# Nanobody variants against ribosomal protein uL23

The target was large ribosomal subunit protein uL23 from Candidatus Amesbacteria.

Target sequence: MILIRPIISEKSVSEAGKKKYTFQVEVSANKTQVKKAVEKAFDVKVVSVQTIVVPGKTYRTGKKWLISQKSDWKKAIVTVAGDKTIDLFEVGKSEK

Starting nanobody, numbered sequentially along the chain: EVQLVESGGGLVQAGGSLRLSCVASGISVSGGFLAWYRQPPGNERDWVATIIGDSIGYADSVKGRFTVSRDNAKNTLYLQMNSLEPEDTATYYCWDYRRRIWGQGTLVTVSS

Modelled complex:
Amino acid sequence: MILIRPIISEKSVSEAGKKKYTFQVEVSANKTQVKKAVEKAFDVKVVSVQTIVVPGKTYRTGKKWLISQKSDWKKAIVTVAGDKTIDLFEVGKSEK
Amino acid sequence: EVQLVESGGGLVQAGGSLRLSCVASGISVSGGFLAWYRQPPGNERDWVATIIGDSIGYADSVKGRFTVSRDNAKNTLYLQMNSLEPEDTATYYCWDYRRRIWGQGTLVTVSS
């Protein structure tokens, strides 16, 4: 399993306008695995993948039970070629 | 027209199991992009699990205990919850990423 979930934020939605789509992926996933998983799931062509490991540790600021015990996780930013898009990132288009 | 209906919630003792169902209408769960979320009492909705094509992802807190599956013939997404803990007490919601639609939710209460 490579793709965990789409990451929906104001930044990721803005990046989707440039055909850059952000996912949480398995920490063990490499760029080739991410590329293939996205191409299969969305029927698109991926031209580049950037991966970023986000540390699970958080800096404590004095509150007792608020924080920490998070695992590292991996974010992947995939760039898609051509006219196809991944529409999961169109936050302002609610179906009504 | 598009609707998600959760069911299968209830009261269960710690260590027990439940299977939740999310029956879809107006969309297909086959090839769908769907998720389970939960809202503990007095808290915000938390992501539990996602299914995207053939990929299934889990939140760390449920990994190894919860399993997502779908039955395309019944147009239903399932959440099998094993080894339940009191911290799993929440209203569980089905979410469709493409239509941006929530179900009504099903309450799970885990007693110690």

All structures and binding effects described here were computed, and none was measured.

## 1. F33S/I56T

In the starting binder, F33 of CDR1 packed against target F42 and L88, while I56 of CDR2 only grazed target M1 and L3. The variant was predicted to be beneficial and became the running best. S33 kept the L88 contact but not F42, and T56 remained peripheral. A small side chain may fit better at 33, although the mutations were not separated.

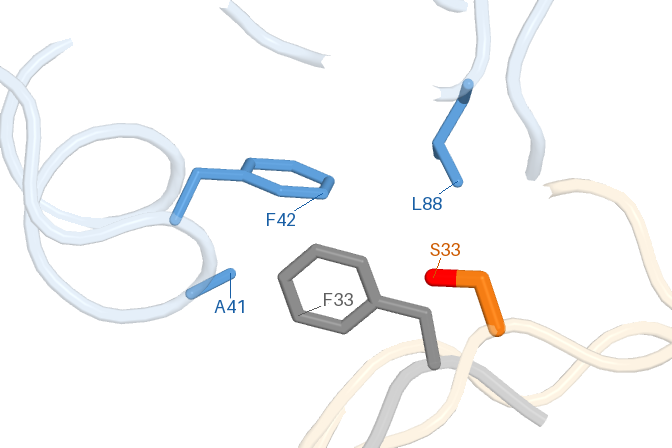
F33S near target A41, F42 and L88, with the old side chain gray, the new one orange and target residues blue. Each close-up shows one of several predicted models, with close polar atoms joined by dashes; some don't hold up in repeat predictions, and the text doesn't count them.

## 2. S33H/S55G/R99L

Binder S33 lay against target L88 and S55 against target L3; R99 of CDR3 had no stable partner. Predicted affinity was lower, so the running best stood. H33 added contact with F42, G55 merely brushed M1 and L3, and L99 stayed unengaged. Losing the side chain at 55 may have outweighed any added packing.

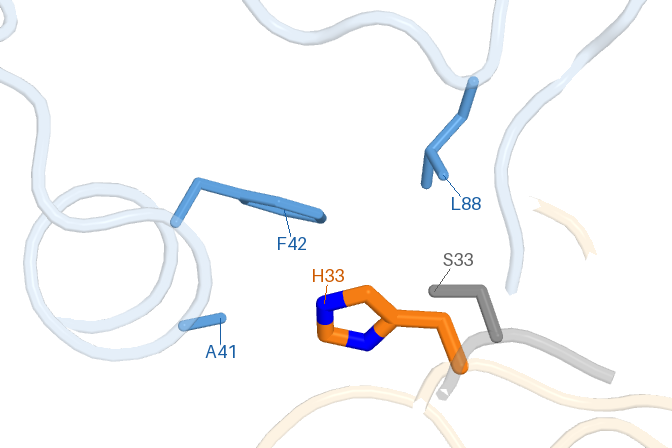
S33H beside target A41, F42 and L88.

## 3. S33F/R98K/R99N

Binder S33 touched target L88, R98 of CDR3 formed a salt bridge with target D87, and R99 made no lasting contact. This variant came out far behind in the prediction. F33 regained F42, but K98 only skimmed D87 and L88, and N99 found no partner. The lost salt bridge plausibly contributed.

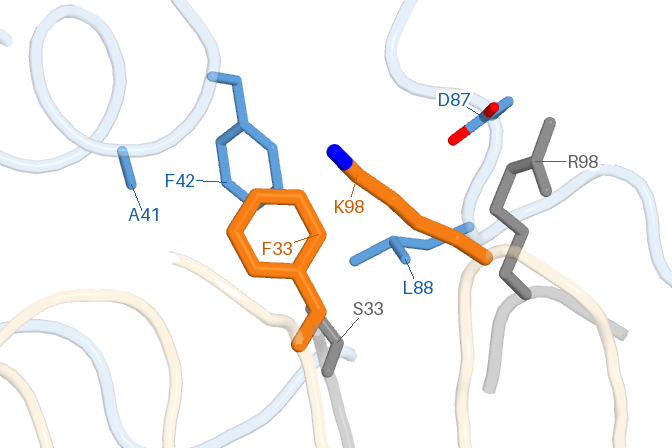
S33F and R98K with target F42, D87 and L88.

## 4. S55F/R98K/R100K

Binder S55 packed on target L3, R98 paired with target D87, and R100 of CDR3 hydrogen-bonded to the backbone of target L88 and E90. The combination was predicted to be deleterious. F55 spread across M1, L3, A37 and A41, and K98 held the D87 salt bridge. However, K100 bonded only to L88, and binder D54 lost its salt bridge to target K40. The larger hydrophobic patch apparently did not compensate for these polar losses.

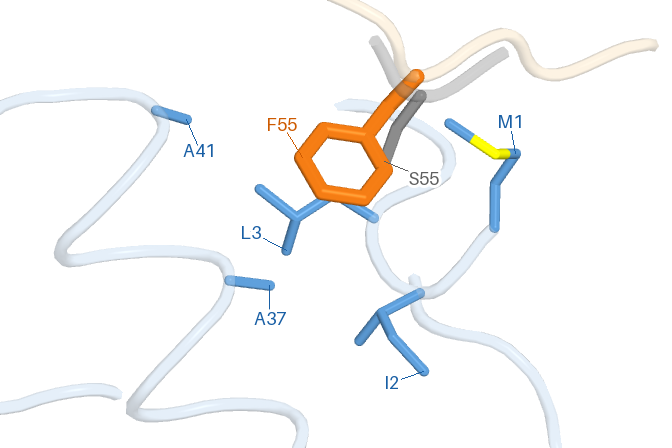
S55F among target M1, L3, A37 and A41.

## 5. S33F/I52F/R98K

Binder I52 of CDR2 rested on target L3, R5 and F42, with S33 on target L88 and R98 paired with target D87. The variant ranked lower than the running best. F33 reached F42 while F52 lost it, and K98 still paired with D87. Binder D54 parted from target K40, and S55 moved from L3 to M1, suggesting that the added bulk displaced CDR2.

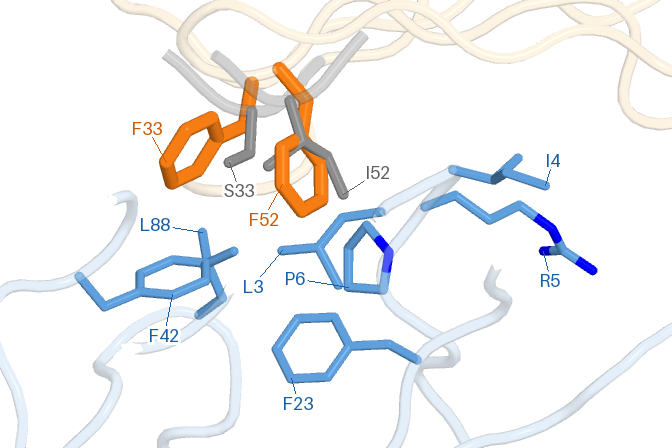
I52F and S33F with target L3, R5, F42 and L88.

## 6. T50H/G57E/Y97N

In CDR2, binder T50 packed on target I4 and R5, and G57 lightly touched I4. Y97 of CDR3 lay against target P6. The variant ranked far lower, and its position on the target could not be modelled reliably. Crowding at 50 or 57 and loss of the ring against proline were all possible causes.

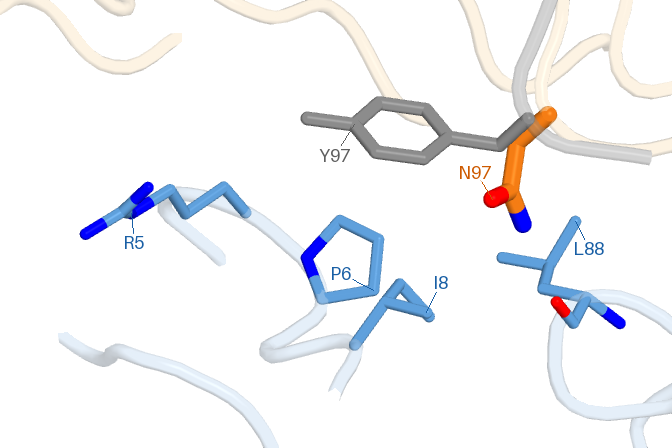
Y97N laid onto the earlier design's pose, near target R5, P6, I8 and L88.

## 7. G57F/R100V

Binder G57 sat at the edge of target I4, while R100 bonded to the backbone of target L88 and E90. The pair was predicted to be strongly deleterious, with no dependable binding arrangement. Valine cannot donate side-chain hydrogen bonds, and phenylalanine may not fit where glycine did.

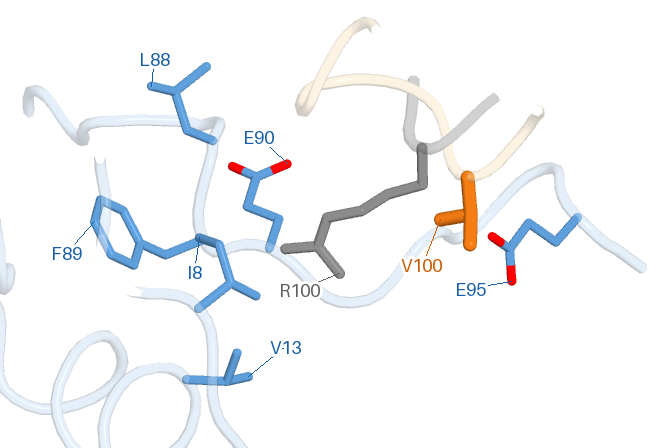
R100V superimposed on the earlier design's pose, near target L88, F89 and E90.

## 8. D54E/S55Q/R98K

Binder D54 and R98 formed salt bridges with target K40 and D87, respectively, and S55 packed on target L3. Predicted affinity was higher, and this variant became the running best. E54 and K98 preserved both bridges. Q55 kept the L3 packing and added hydrogen bonds to the backbone of target I2 and L3. Its longer reach and amide group offered a likely explanation, though no mutation was isolated.

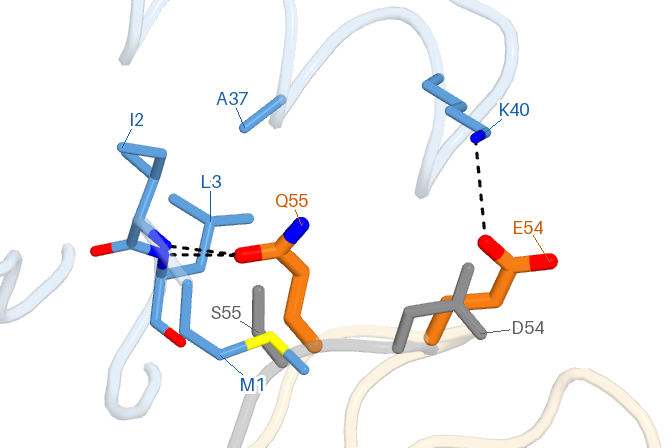
S55Q and D54E with target I2, L3 and K40.

## 9. Q55V/G57N

Binder Q55 bonded to the backbone of target I2 and L3, and G57 grazed target I4. The variant fell far behind in the prediction, and its placement was uncertain. Valine lacks the amide behind those bonds. As with glutamate and phenylalanine earlier, asparagine at 57 may have taken up space that only glycine left free.

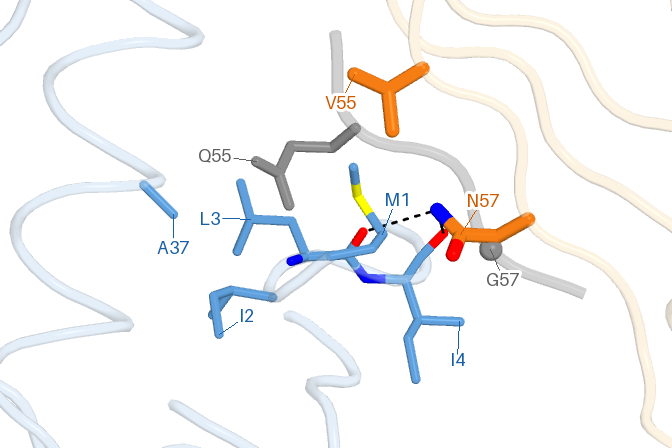
Q55V and G57N near target I2, L3 and I4.

## 10. S33M/Y97R/R100S

Binder S33 touched target L88, Y97 packed on target P6, I8 and L88, and R100 bonded to the backbone of target L88 and E90. Predicted affinity was much lower, and no reliable complex emerged. Arginine probably suited the nonpolar patch poorly, and serine may have been too short to replace R100.

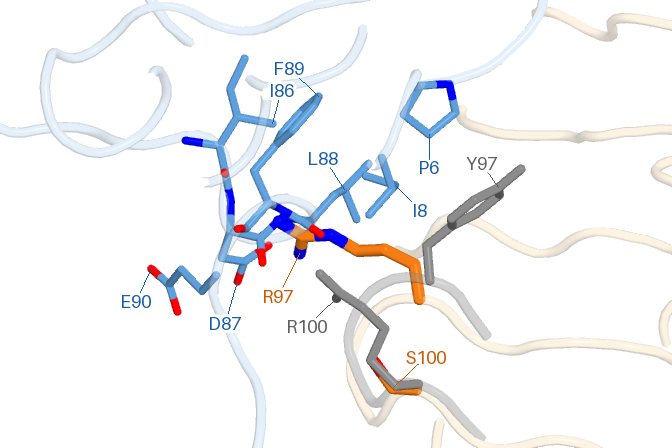
Y97R and R100S laid onto the earlier design's pose, near target P6, I8, L88 and E90.

## 11. S33R/Y58F

Binder S33 contacted target L88, and Y58 of CDR2 had only marginal contact with target I4. The variant ranked far lower. R33 packed on F42 and L88 and hydrogen-bonded to the backbone of target A41, while F58 remained marginal. These contacts did not explain the drop, although it matched the pattern of larger residues at 33 faring poorly.

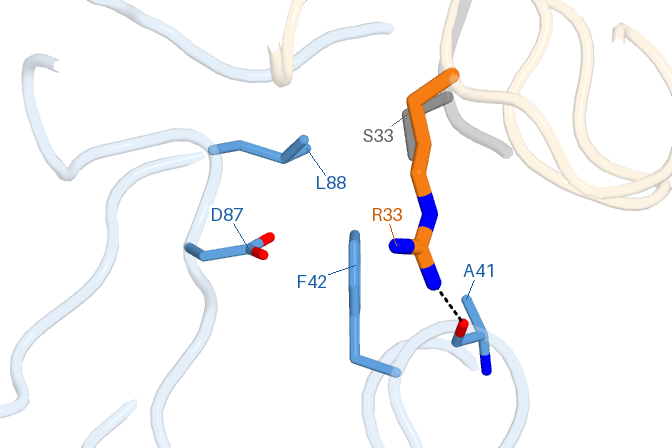
S33R with target A41, F42 and L88.

## 12. Y58R/Y97G/K98R

Binder Y58 brushed target I4, Y97 covered target P6, I8 and L88, and K98 paired with target D87. These mutations were predicted to be highly deleterious, and the binder could not be placed with confidence. Arginine at 98 had been tolerated before, so removal of the Y97 ring or the new charge at 58 seemed more likely responsible.

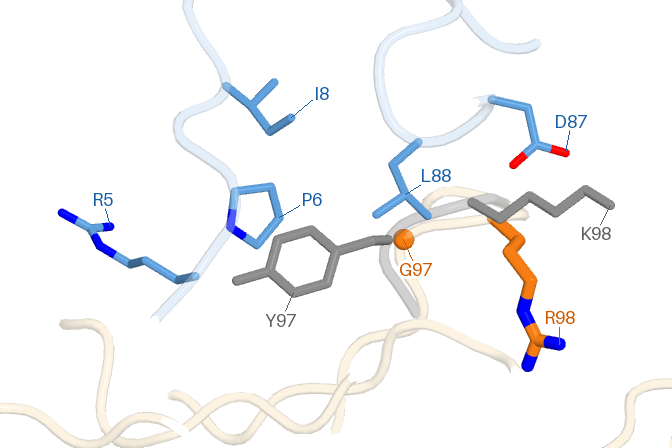
Y97G and K98R superimposed on the earlier design's pose, near target P6, I8, D87 and L88.

## 13. V29I/K98S/R100K

Binder V29 of CDR1 had no consistent target contact, K98 formed a salt bridge with target D87, and R100 bonded to the backbone of target L88 and E90. The variant came out ahead in the prediction and was carried forward as the running best. S98 hydrogen-bonded to D87, K100 packed on E90, and I29 stayed unengaged. Binder I52 also gained packing on target L3. A subtle reseating may have helped, and a positive charge at 98 appeared dispensable.

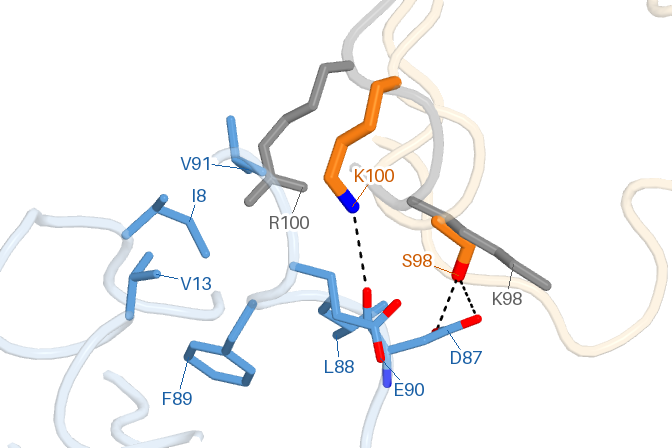
R100K and K98S with target D87, L88 and E90.

## 14. T56V/Y97F

Binder T56 lay at the margin of target M1 and L3, and Y97 packed on target P6 and L88. Predicted affinity was far lower. F97 retained both contacts and V56 grazed only M1, but binder E54 lost its salt bridge to target K40. Each mutation removed a hydroxyl, which may have helped position the loops; the contacts alone did not explain so large a drop.

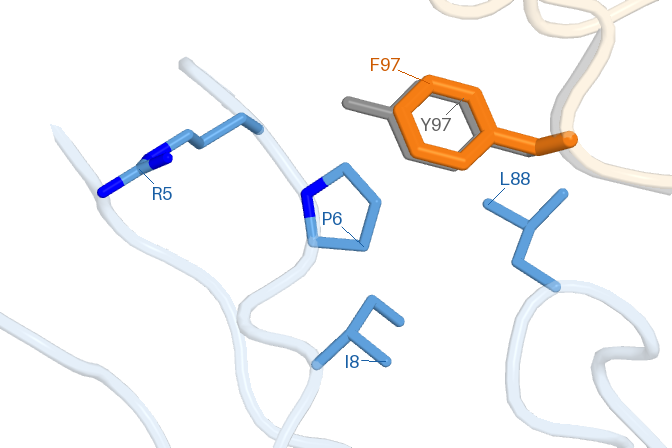
Y97F beside target P6, I8 and L88.

## 15. T50I/I52V/S98G

Binder T50 packed on target R5, I52 sat among target L3, R5, F23 and F42, and S98 bonded to target D87. The variant ranked much lower and yielded no trustworthy model of the complex. Valine may have underfilled the site at 52, while the other mutations removed hydroxyls, including the one bound to D87.

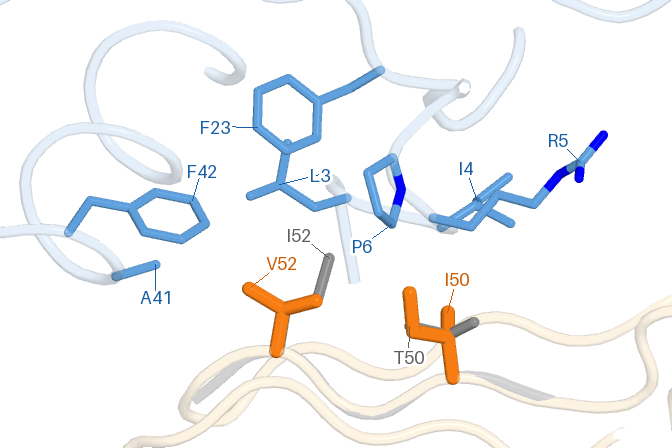
I52V and T50I laid onto the earlier design's pose, near target L3, R5, F23 and F42.

## 16. T50V/T56V/Y58L

Binder T50 rested on target R5, while T56 skimmed target M1 and L3, and Y58 skimmed target I4. The set was predicted to be strongly deleterious, leaving the binding mode unresolved. Valine resembles threonine in shape, so polarity may have mattered along this stretch, although Y58L also removed a ring.

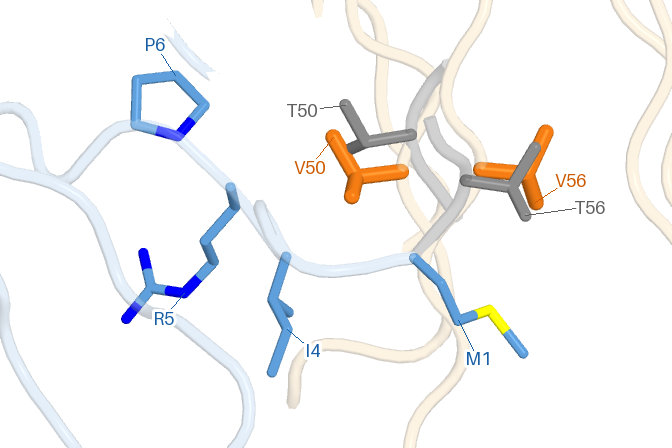
T50V and T56V near target M1, I4 and R5.

## 17. Y97F/S98M/K100Y

Binder Y97 packed on target P6 and L88, S98 bonded to target D87, and K100 lay against target E90. The variant finished far behind in the prediction, without a credible docked position. A less polar, uncharged set of side chains probably matched these acidic residues poorly.

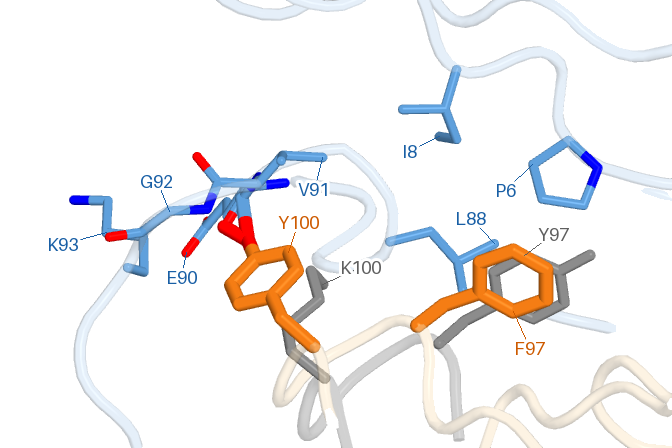
K100Y and Y97F near target P6, L88 and E90.

## 18. I52V/Y97G

Binder I52 contacted target L3, R5, F23 and F42, and Y97 contacted target P6 and L88. Predicted affinity was much lower, and the interface could not be modelled with confidence. Both mutations removed packing surface, probably leaving gaps against the target's hydrophobic residues.

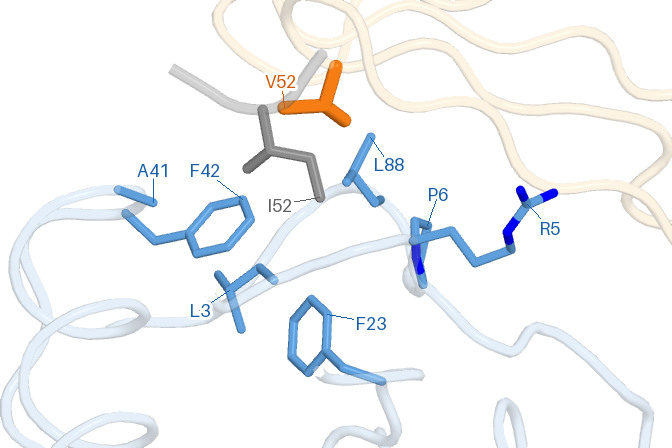
I52V with target L3, R5, F23 and F42.

## Final design and target preferences

Variant 13 was the overall best. It carried V29I/F33S/D54E/S55Q/I56T/R98S/R100K and ranked far higher than the start, with a confidently predicted interface.

Final sequence: EVQLVESGGGLVQAGGSLRLSCVASGISISGGSLAWYRQPPGNERDWVATIIGEQTGYADSVKGRFTVSRDNAKNTLYLQMNSLEPEDTATYYCWDYSRKIWGQGTLVTVSS

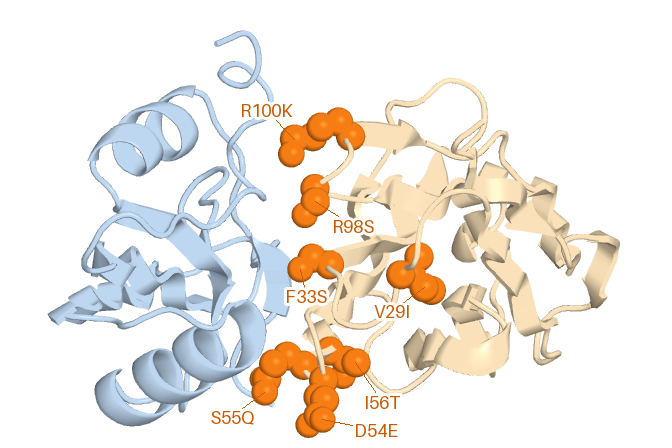
The final complex, with the target pale blue, the binder pale orange and side chains differing from the start as orange spheres.

The predictions favored a closely fitted core: binder I52 against target L3, R5, F23 and F42, Y97 against P6 and L88, framework W47 against I4 and R5, T50 against R5, and a small S33 beside L88. Around it, they favored an acid at binder 54 for target K40, an amide at 55 for the I2 and L3 backbone, a hydrogen-bond donor at 98 for D87, and a long basic residue at 100 near E90. Framework K63 also formed a salt bridge with target E26.

Because mutations always came in groups, these preferences remained inferences. The predictions argued against enlarging binder residue 33, resizing I52, replacing G57, Y58 or Y97, and exchanging T50 or T56 for nonpolar residues. Added hydrophobic contact was not favored where it came at the cost of polar bonds.